A phenylalanine on a surface loop, with charged residues for neighbours, is the landmark of this site on a MoaD/ThiS family protein from a Spirochaetota bacterium. The binder is an antibody Fv. Every structure here is a prediction, and every binding outcome is computed from those structures, not measured.

Target: MLITVHLFGSLQRFSQPDTPGIRKMDVPKGSRVEDLIKMLKTKDREVVASAINSKTCPFDKELQDGDDVFLITALGGG

Starting Fv: VH: EVQLQESGAELMKPGASVKISCKATGYDLDHRDFEWIKQRPGHSLEWIGEIDAEDGDTYYNEKVKGKVTFTADASSNTAYMQLSSLTSEDSAVYYCARGYLGIYYWGQGTTLTVSS VL: DIELTQSPATLSVTPGDSVSLSCRASQSVLFQLHWYQQKSHESPRLLIKYISSKESGIPSRFSGSGSGTDFTLSINSVETEDFGVYFCQQSLSDVVTFGGGTKLDIK

Predicted starting complex, target first:
Amino acid sequence: MLITVHLFGSLQRFSQPDTPGIRKMDVPKGSRVEDLIKMLKTKDREVVASAINSKTCPFDKELQDGDDVFLITALGGG
Amino acid sequence: EVQLQESGAELMKPGASVKISCKATGYDLDHRDFEWIKQRPGHSLEWIGEIDAEDGDTYYNEKVKGKVTFTADASSNTAYMQLSSLTSEDSAVYYCARGYLGIYYWGQGTTLTVSS
Amino acid sequence: DIELTQSPATLSVTPGDSVSLSCRASQSVLFQLHWYQQKSHESPRLLIKYISSKESGIPSRFSGSGSGTDFTLSINSVETEDFGVYFCQQSLSDVVTFGGGTKLDIK
């Protein structure tokens, strides 16, 4: 299933070259937000929050096809 | 699946240094960091810091700055914590843990006793 | 640092009682609140992650709830193997912190 990942702050380094702040990811059915974070290979605790469809969610929230997932970093957190 | 084996209990004199090891086996590629946590009798658990086993990046709790040094050997999947200038306040159980997204799976602990 | 305050410090109960353990954060931790169990002479064991998600193999009598700054671990019908110390932990900030623990004792 295809997920649109919205990347903020330092996470923008994972963007697609032609679309800053956005990365489309094809993931298996049953995947969770934490699986997207794992596939990106971010630093531990670099992602501090996530949202799907404008609602904040825990990282174990299951994804649905076509979801817009927002990943947020602690810009001053270290 | 993933197991953490810490080095054995240590009895040390004040002023000495000690190095505690933590070897991960049953390897899970999704866990990059080794975490270190201190537990003194009658005190809360205290996070000491972490080391990224792949690139060696470290992050220390400011409260332990100058006391603790982390190293790691990626080829053996082993992390090390060195404590310097030991005092009786360093007597504790020291846990290593593997973490991902701030969630920890703990080793068996290493008891350090510092006595005069 | 984000301070986590657990109450009560000790809770004495008879097997079969139901209990609630409180954890209060000095500021919002979003969903980044986790619970561990530590039995005597053992290392901590993960019970619940992200406020309410039970770890695999954790009995159904354990549940977590709360939001923002106020969190609860509930044990419905305590069993003898449940006695020990329970810690909350936050992972939102750069410095990870733990609560002081609640000791669950036999009455």
């Amino acid at each position: 299933m295809l997920i649109t990942v919205h990347l903020f702050g330092s996470l923008q380094r994972f963007s697609q070259p032609d679309t800053p702040g956005i990365r489309k990811m094809d993931v298996p059915k049953g995947s969770r937000v934490e699986d997207l974070i794992k596939m990106l290979k971010t630093k531990d605790r670099e992602v501090v929050a996530s949202a799907i469809n404008s609602k904040t969610c825990p990282f174990d929230k299951e994804l649905q096809d076509g979801d817009d997932v927002f990943l947020i970093t602690a810009l001053g957190g270290g | 699946e993933v197991q953490l084996q810490e080095s054995g209990a240590e009895l040390m004199k004040p002023g000495a240094s000690v190095k505690i090891s933590c070897k991960a086996t049953g390897y899970d590629l999704d866990h990059r960091d080794f975490e270190w946590i201190k537990q003194r009798p009658g005190h809360s658990l205290e996070w000491i810091g972490e080391i990224d086993a792949e690139d060696g990046d470290t992050y220390y709790n400011e409260k332990v700055k100058g006391k603790v040094t982390f190293t790691a050997d990626a080829s053996s999947n082993t992390a090390y914590m060195q404590l310097s200038s030991l005092t009786s306040e360093d007597s504790a159980v020291y846990y290593c843990a593997r973490g991902y997204l701030g969630i920890y799976y703990w080793g068996q602990g290493t008891t350090l006793t510092v006595s005069s | 640092d984000i301070e986590l305050t657990q109450s009560p410090a000790t809770l004495s109960v008879t097997p079969g009682d139901s209990v609630s353990l409180s954890c209060r954060a000095s500021q919002s931790v979003l969903f980044q609140l986790h619970w561990y169990q530590q039995k005597s002479h053992e290392s901590p064991r993960l019970l619940i992650k992200y406020i309410s998600s039970k770890e695999s193999g954790i009995p159904s009598r354990f549940s977590g709830s709360g939001s923002g700054t106020d969190f609860t671990l509930s044990i419905n019908s305590v069993e003898t193997e449940d006695f020990g110390v329970y810690f909350c932990q936050q992972s939102l900030s750069d410095v990870v912190t733990f609560g002081g623990g609640t000791k669950l004792d036999i009455k």

H: and L: mark the heavy and light chains, each numbered sequentially, and target residues have no prefix. At the start, CDR-H3 lies against Glu34, Ile37, Lys38 and Phe59, acidic CDR-H2 residues pair with Lys43 and Arg45, and the light chain covers the loop from Thr56 to Asp60. Each candidate is compared with the parent sequence, the best design so far.

What does H:Tyr100Asp/H:Leu101Phe do in CDR-H3? Result: predicted binding is greatly reduced. H:Tyr100 rests on Lys38, while H:Leu101 touches Glu34, Ile37 and Phe59 and hydrogen-bonds to Asp44 through the backbone. The candidate has no reliable pose, and neither change can be singled out.

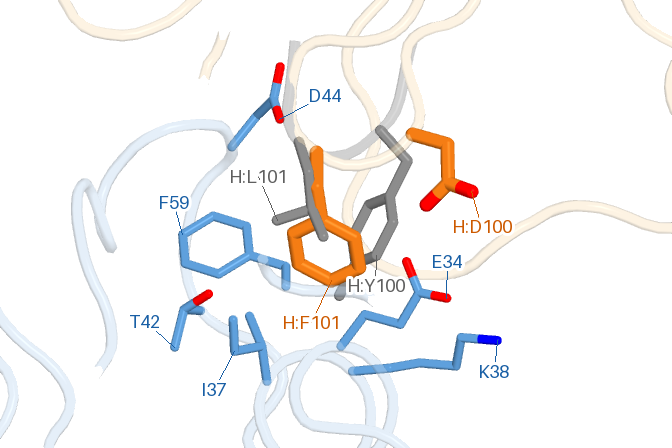
H:Tyr100Asp/H:Leu101Phe laid onto the parent's pose near Ile37, Lys38 and Phe59, with old side chains gray, new ones orange and target residues blue. Only one of the repeated predictions is pictured each time, with dashes for its possible hydrogen bonds; the text follows the consensus of the predictions, so the two can differ.

How does L:Ser91Tyr fare in CDR-L3? Result: predicted binding is essentially unchanged. Serine only grazes Arg45. Tyrosine packs against it, but L:Val96 stops doing so, suggesting that one contact simply replaces another.

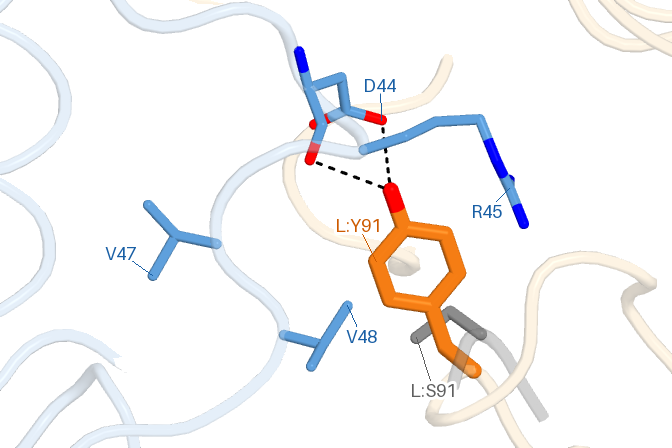
L:Ser91Tyr beside Asp44, Arg45 and Val48.

And L:Gln32Trp, in CDR-L1? Result: predicted binding is sharply reduced. Glutamine hydrogen-bonds to the backbone of Val48, and with tryptophan no dependable pose emerges. A rigid double ring is probably a poor substitute for a slim amide here.

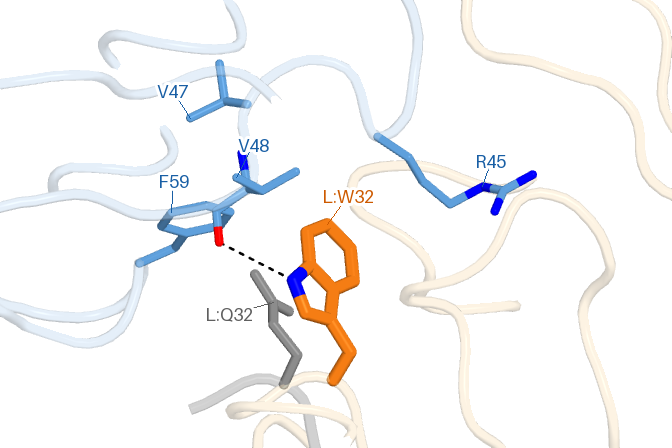
L:Gln32Trp near Val48 and Phe59.

What about H:Tyr100Trp? Result: predicted binding is improved, and this becomes the parent sequence. Where tyrosine touches only Lys38, tryptophan also reaches Glu34 and Asp44. H:Arg32 and H:Asp33 gain backbone hydrogen bonds to Asp44, which no longer sits close to the like charges of H:Glu35 and H:Glu50. The broader ring plausibly covers more surface and settles its neighbours.

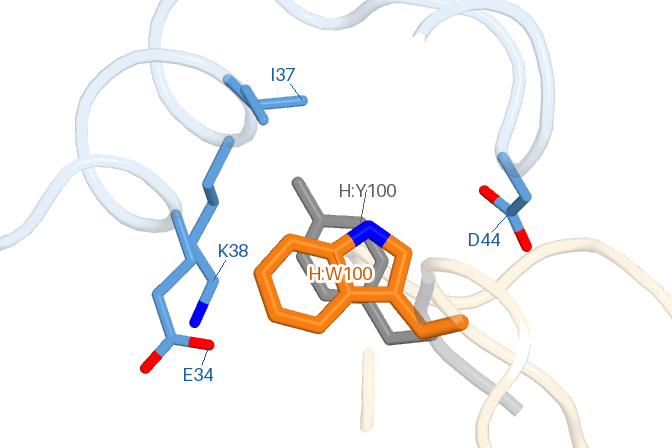
H:Tyr100Trp with Glu34, Lys38 and Asp44.

Does L:Ser53Asn matter in CDR-L2? Result: it leaves predicted binding reduced. Both side chains hydrogen-bond to Asp60, so the contacts do not explain the difference.

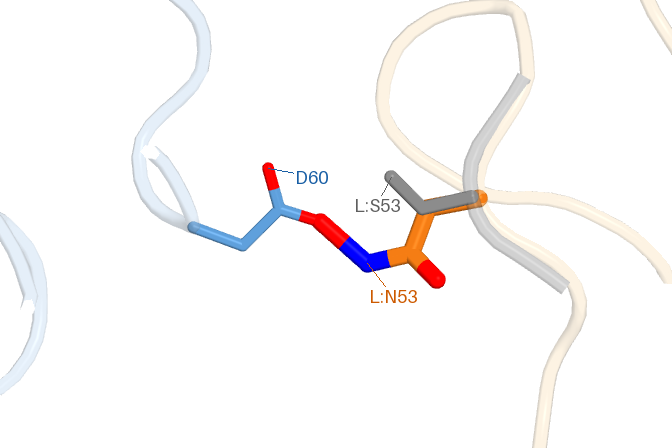
L:Ser53Asn next to Asp60.

What happens with H:Leu101Pro/L:Phe31Leu? Result: predicted binding is heavily reduced, with no trustworthy pose. The pair alters both the leucine on Ile37 and Phe59 and the ring lying across Thr56, Cys57 and Pro58. Proline also lacks a backbone NH for hydrogen bonding, though either change could be responsible.

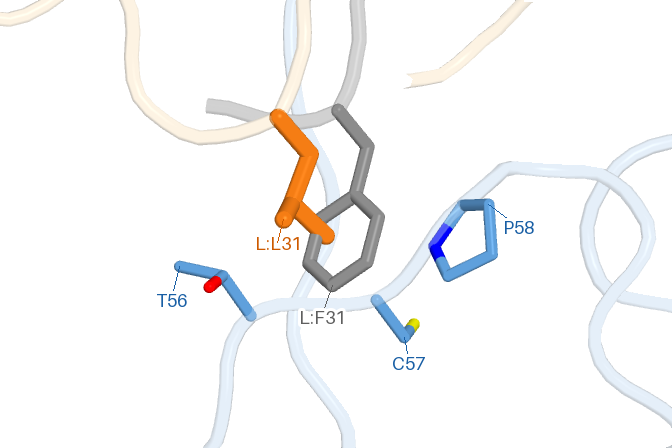
The L:Phe31Leu change beside Thr56, Cys57 and Pro58.

How about H:Leu101Arg alone? Result: a large reduction in predicted binding. Arginine keeps leucine's packing partners and adds a salt bridge to Glu34. However, Asp44 loses its backbone hydrogen bonds with H:Arg32 and H:Asp33 and its contact with H:Trp100, and it is near H:Glu35 again. The long, charged side chain seems to disturb more than its salt bridge repays.

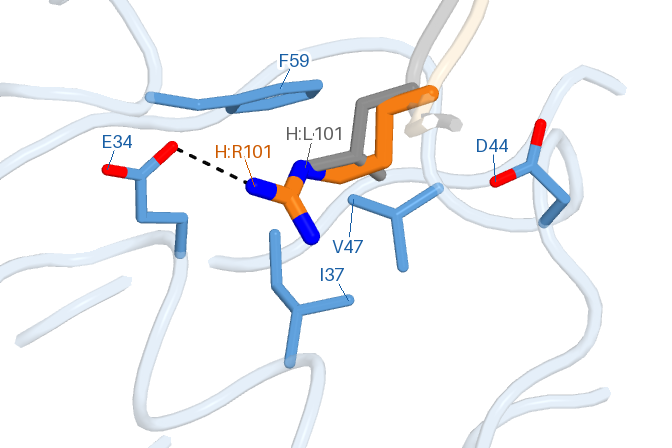
H:Leu101Arg among Glu34, Ile37, Asp44 and Phe59.

What does H:Glu50Met do in CDR-H2? Result: predicted binding stays about the same. Methionine packs on Arg45 in place of glutamate's salt bridge, and L:Leu92 loses touch with Val48. H:Glu35 takes over the pairing with Arg45, which may be why the change is tolerated.

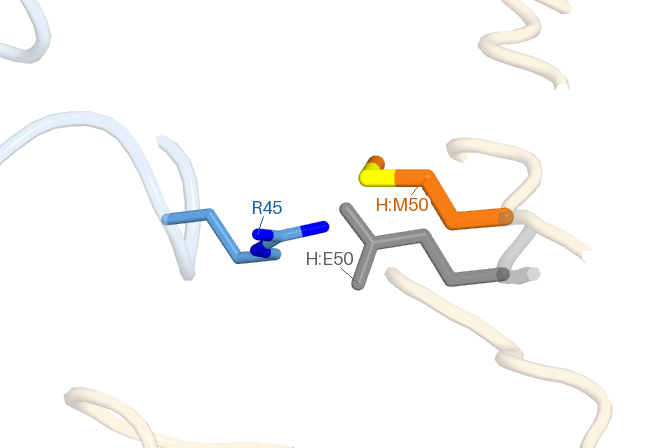
H:Glu50Met beside Arg45.

Where does L:Phe31Ile lead? Result: to reduced predicted binding. Isoleucine touches Ala49 and Phe59 instead of Thr56, Cys57 and Pro58. L:Gln32 gains packing on Val48, but H:Trp100 and H:Leu101 both lose Glu34, and H:Trp100 loses Asp44. A flat ring appears to cover this loop better than a shorter aliphatic side chain.

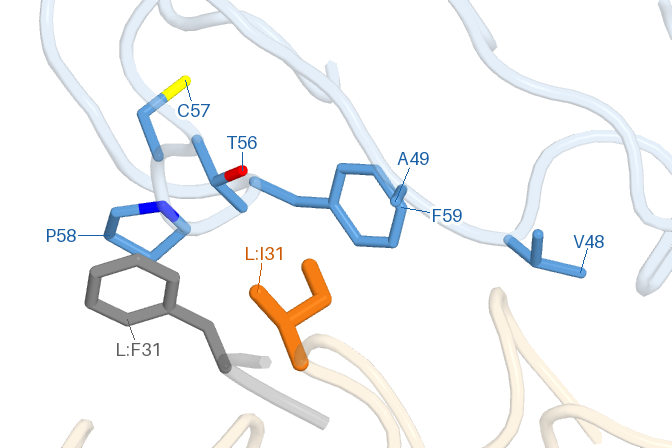
L:Phe31Ile with Ala49 and the loop from Thr56 to Phe59.

What comes of H:Asp30Ala/H:Gly99Lys? Result: predicted binding is improved, and both changes join H:Trp100 in the parent sequence. Alanine gives up the CDR-H1 salt bridge to Lys38, while lysine forms one with Asp44, which glycine hardly reached. H:Tyr59 now packs on Arg45, and H:Arg32 and H:Asp33 lose their backbone hydrogen bonds to Asp44. A positive partner for Asp44 makes chemical sense near the acidic H:Asp33, but neither change is tested alone.

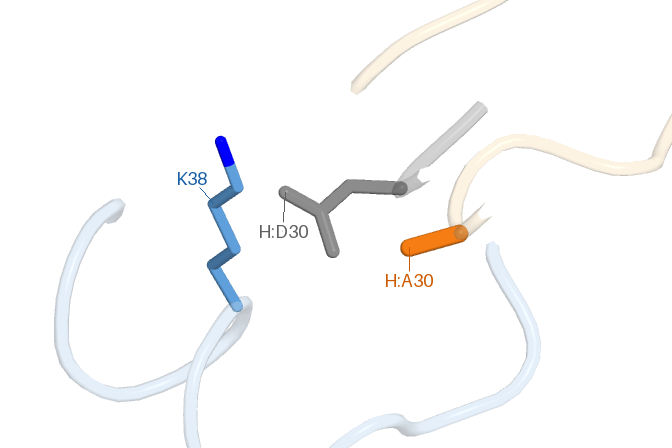
The H:Asp30Ala change beside Lys38.

How does H:Asp55Thr/H:Leu101Arg compare? Result: predicted binding is reduced. Threonine scarcely reaches Lys43, with which aspartate forms a salt bridge. Arginine stays on Ile37 and Phe59 but leaves Glu34 and pairs with Asp44, while H:Trp100 comes off Lys38. Arginine's earlier showing makes it a suspect, though the lost salt bridge may contribute.

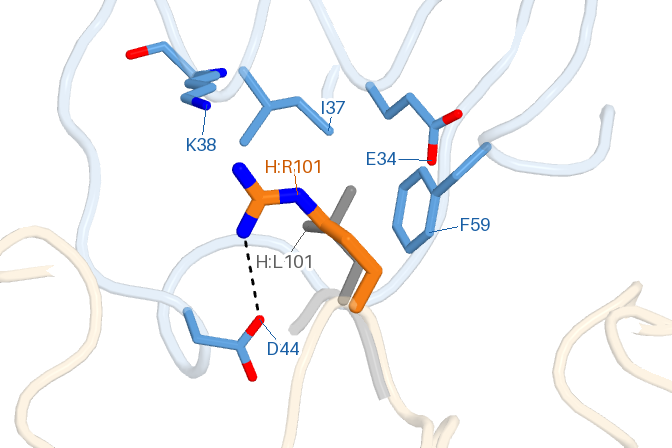
The H:Leu101Arg change near Ile37, Lys38, Asp44 and Phe59.

And H:Arg32His/H:Leu101Pro? Result: predicted binding is greatly reduced. Histidine could ease the repulsion between H:Arg32 and Lys43, but no reliable pose is found. Both proline candidates end this way, which points toward the loss of leucine without isolating it.

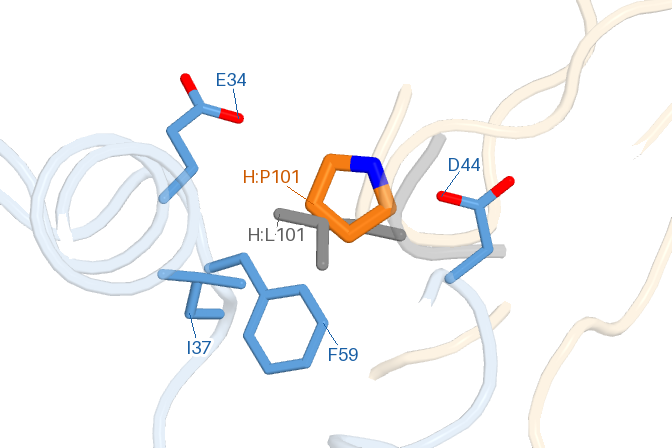
The H:Leu101Pro change near Ile37, Asp44 and Phe59.

What is the effect of H:Asp28Phe in CDR-H1? Result: predicted binding is more or less unchanged. Neither residue makes lasting contact with the target, so the ring apparently has nothing to pack against.

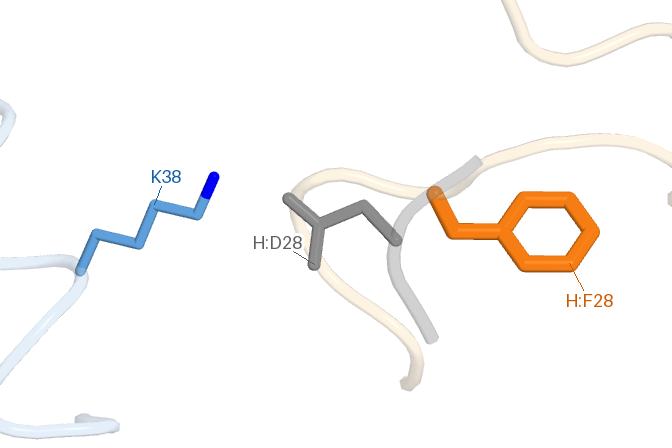
H:Asp28Phe shown with Lys38.

What does H:Leu101Tyr bring? Result: a steep reduction in predicted binding. Tyrosine still touches Glu34, Ile37 and Phe59, but the backbone hydrogen bond to Asp44 disappears, as does the packing of L:Gln32 on Phe59. As with arginine, reaching the same partners is not enough, and leucine's size and shape probably matter.

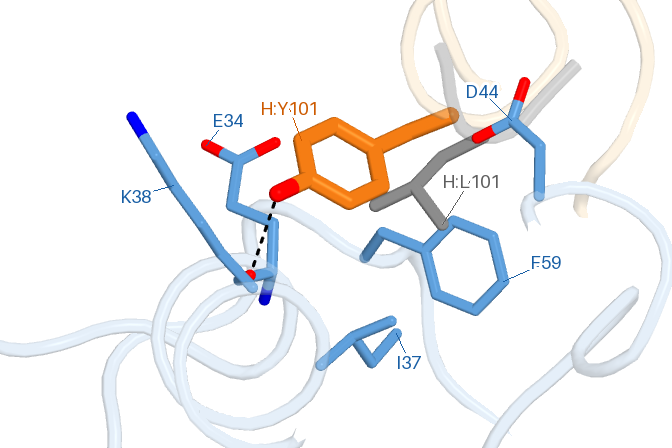
H:Leu101Tyr among Glu34, Ile37, Asp44 and Phe59.

How does L:Phe31Pro fare? Result: predicted binding is strongly reduced. Proline touches only Ala49, leaving Thr56, Cys57 and Pro58. L:Tyr50 comes off Pro58 and Asp60, and L:Gln32 off Phe59, although H:Trp100 gains a hydrogen bond to Glu34. Together with the isoleucine candidate, this suggests that phenylalanine helps seat the light chain on the loop.

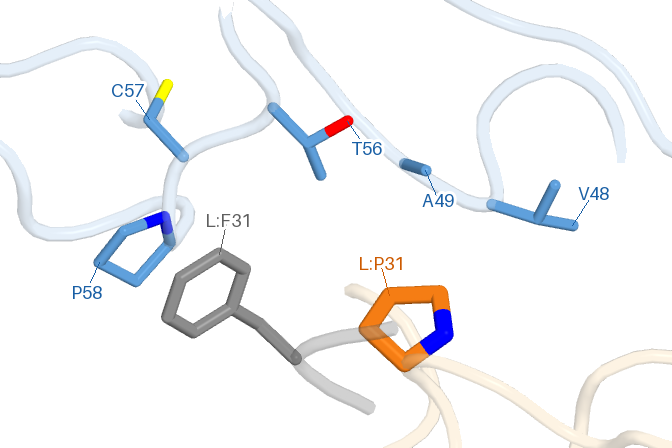
L:Phe31Pro with Ala49, Thr56, Cys57 and Pro58.

What about H:Asp57Asn in CDR-H2? Result: predicted binding is effectively unchanged. The neutral amide loses aspartate's salt bridge to Lys43 and makes no steady contact. H:Asp55 is still available to that lysine, which may make a second partner dispensable.

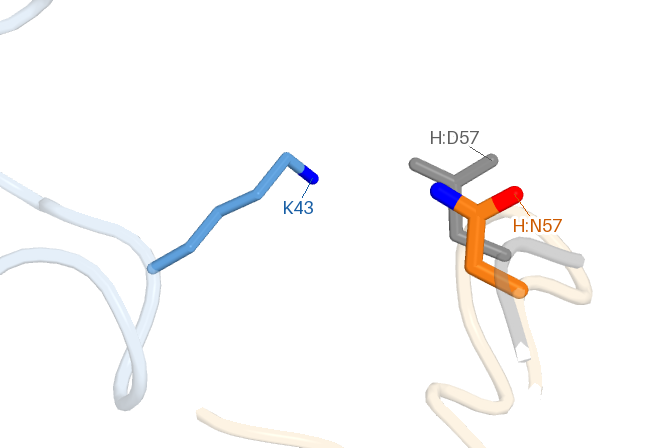
H:Asp57Asn beside Lys43.

The best design overall carries H:Asp30Ala/H:Gly99Lys/H:Tyr100Trp. Its interface is confidently modelled, and its predicted binding is greatly improved over the start.

Final Fv: VH: EVQLQESGAELMKPGASVKISCKATGYDLAHRDFEWIKQRPGHSLEWIGEIDAEDGDTYYNEKVKGKVTFTADASSNTAYMQLSSLTSEDSAVYYCARKWLGIYYWGQGTTLTVSS VL: DIELTQSPATLSVTPGDSVSLSCRASQSVLFQLHWYQQKSHESPRLLIKYISSKESGIPSRFSGSGSGTDFTLSINSVETEDFGVYFCQQSLSDVVTFGGGTKLDIK

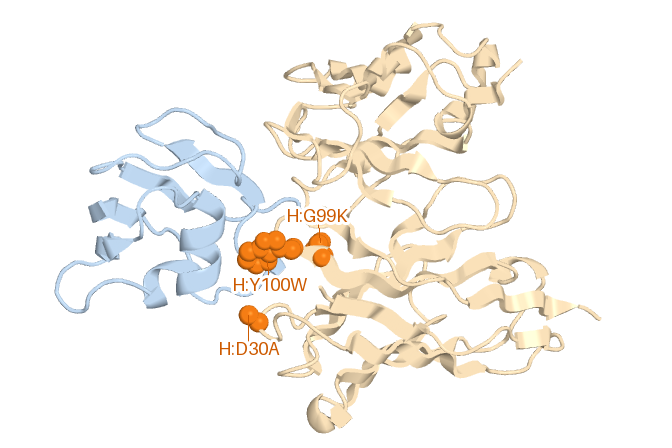
The final complex, with the target pale blue, the binder pale orange and the side chains that differ from the start as orange spheres.

So what does this target want? The predictions favor leucine at H:101, packed on Glu34, Ile37 and Phe59 with a backbone hydrogen bond to Asp44, and a broad tryptophan at H:100 against Lys38. They also favor lysine at H:99 facing Asp44, though only as tested alongside alanine at H:30. On the light chain they prefer phenylalanine at L:31 across Thr56, Cys57 and Pro58, glutamine at L:32 for the Val48 backbone, and a small serine at L:53 for Asp60, with L:Tyr50 covering the same loop.

The salt bridges from H:Glu50 and H:Asp57 each look dispensable, and aromatic rings at H:28 or L:91 bring no predicted gain. The changes to avoid are aromatic, charged or proline replacements at H:101, loss of the ring at L:31, and bulk at L:32.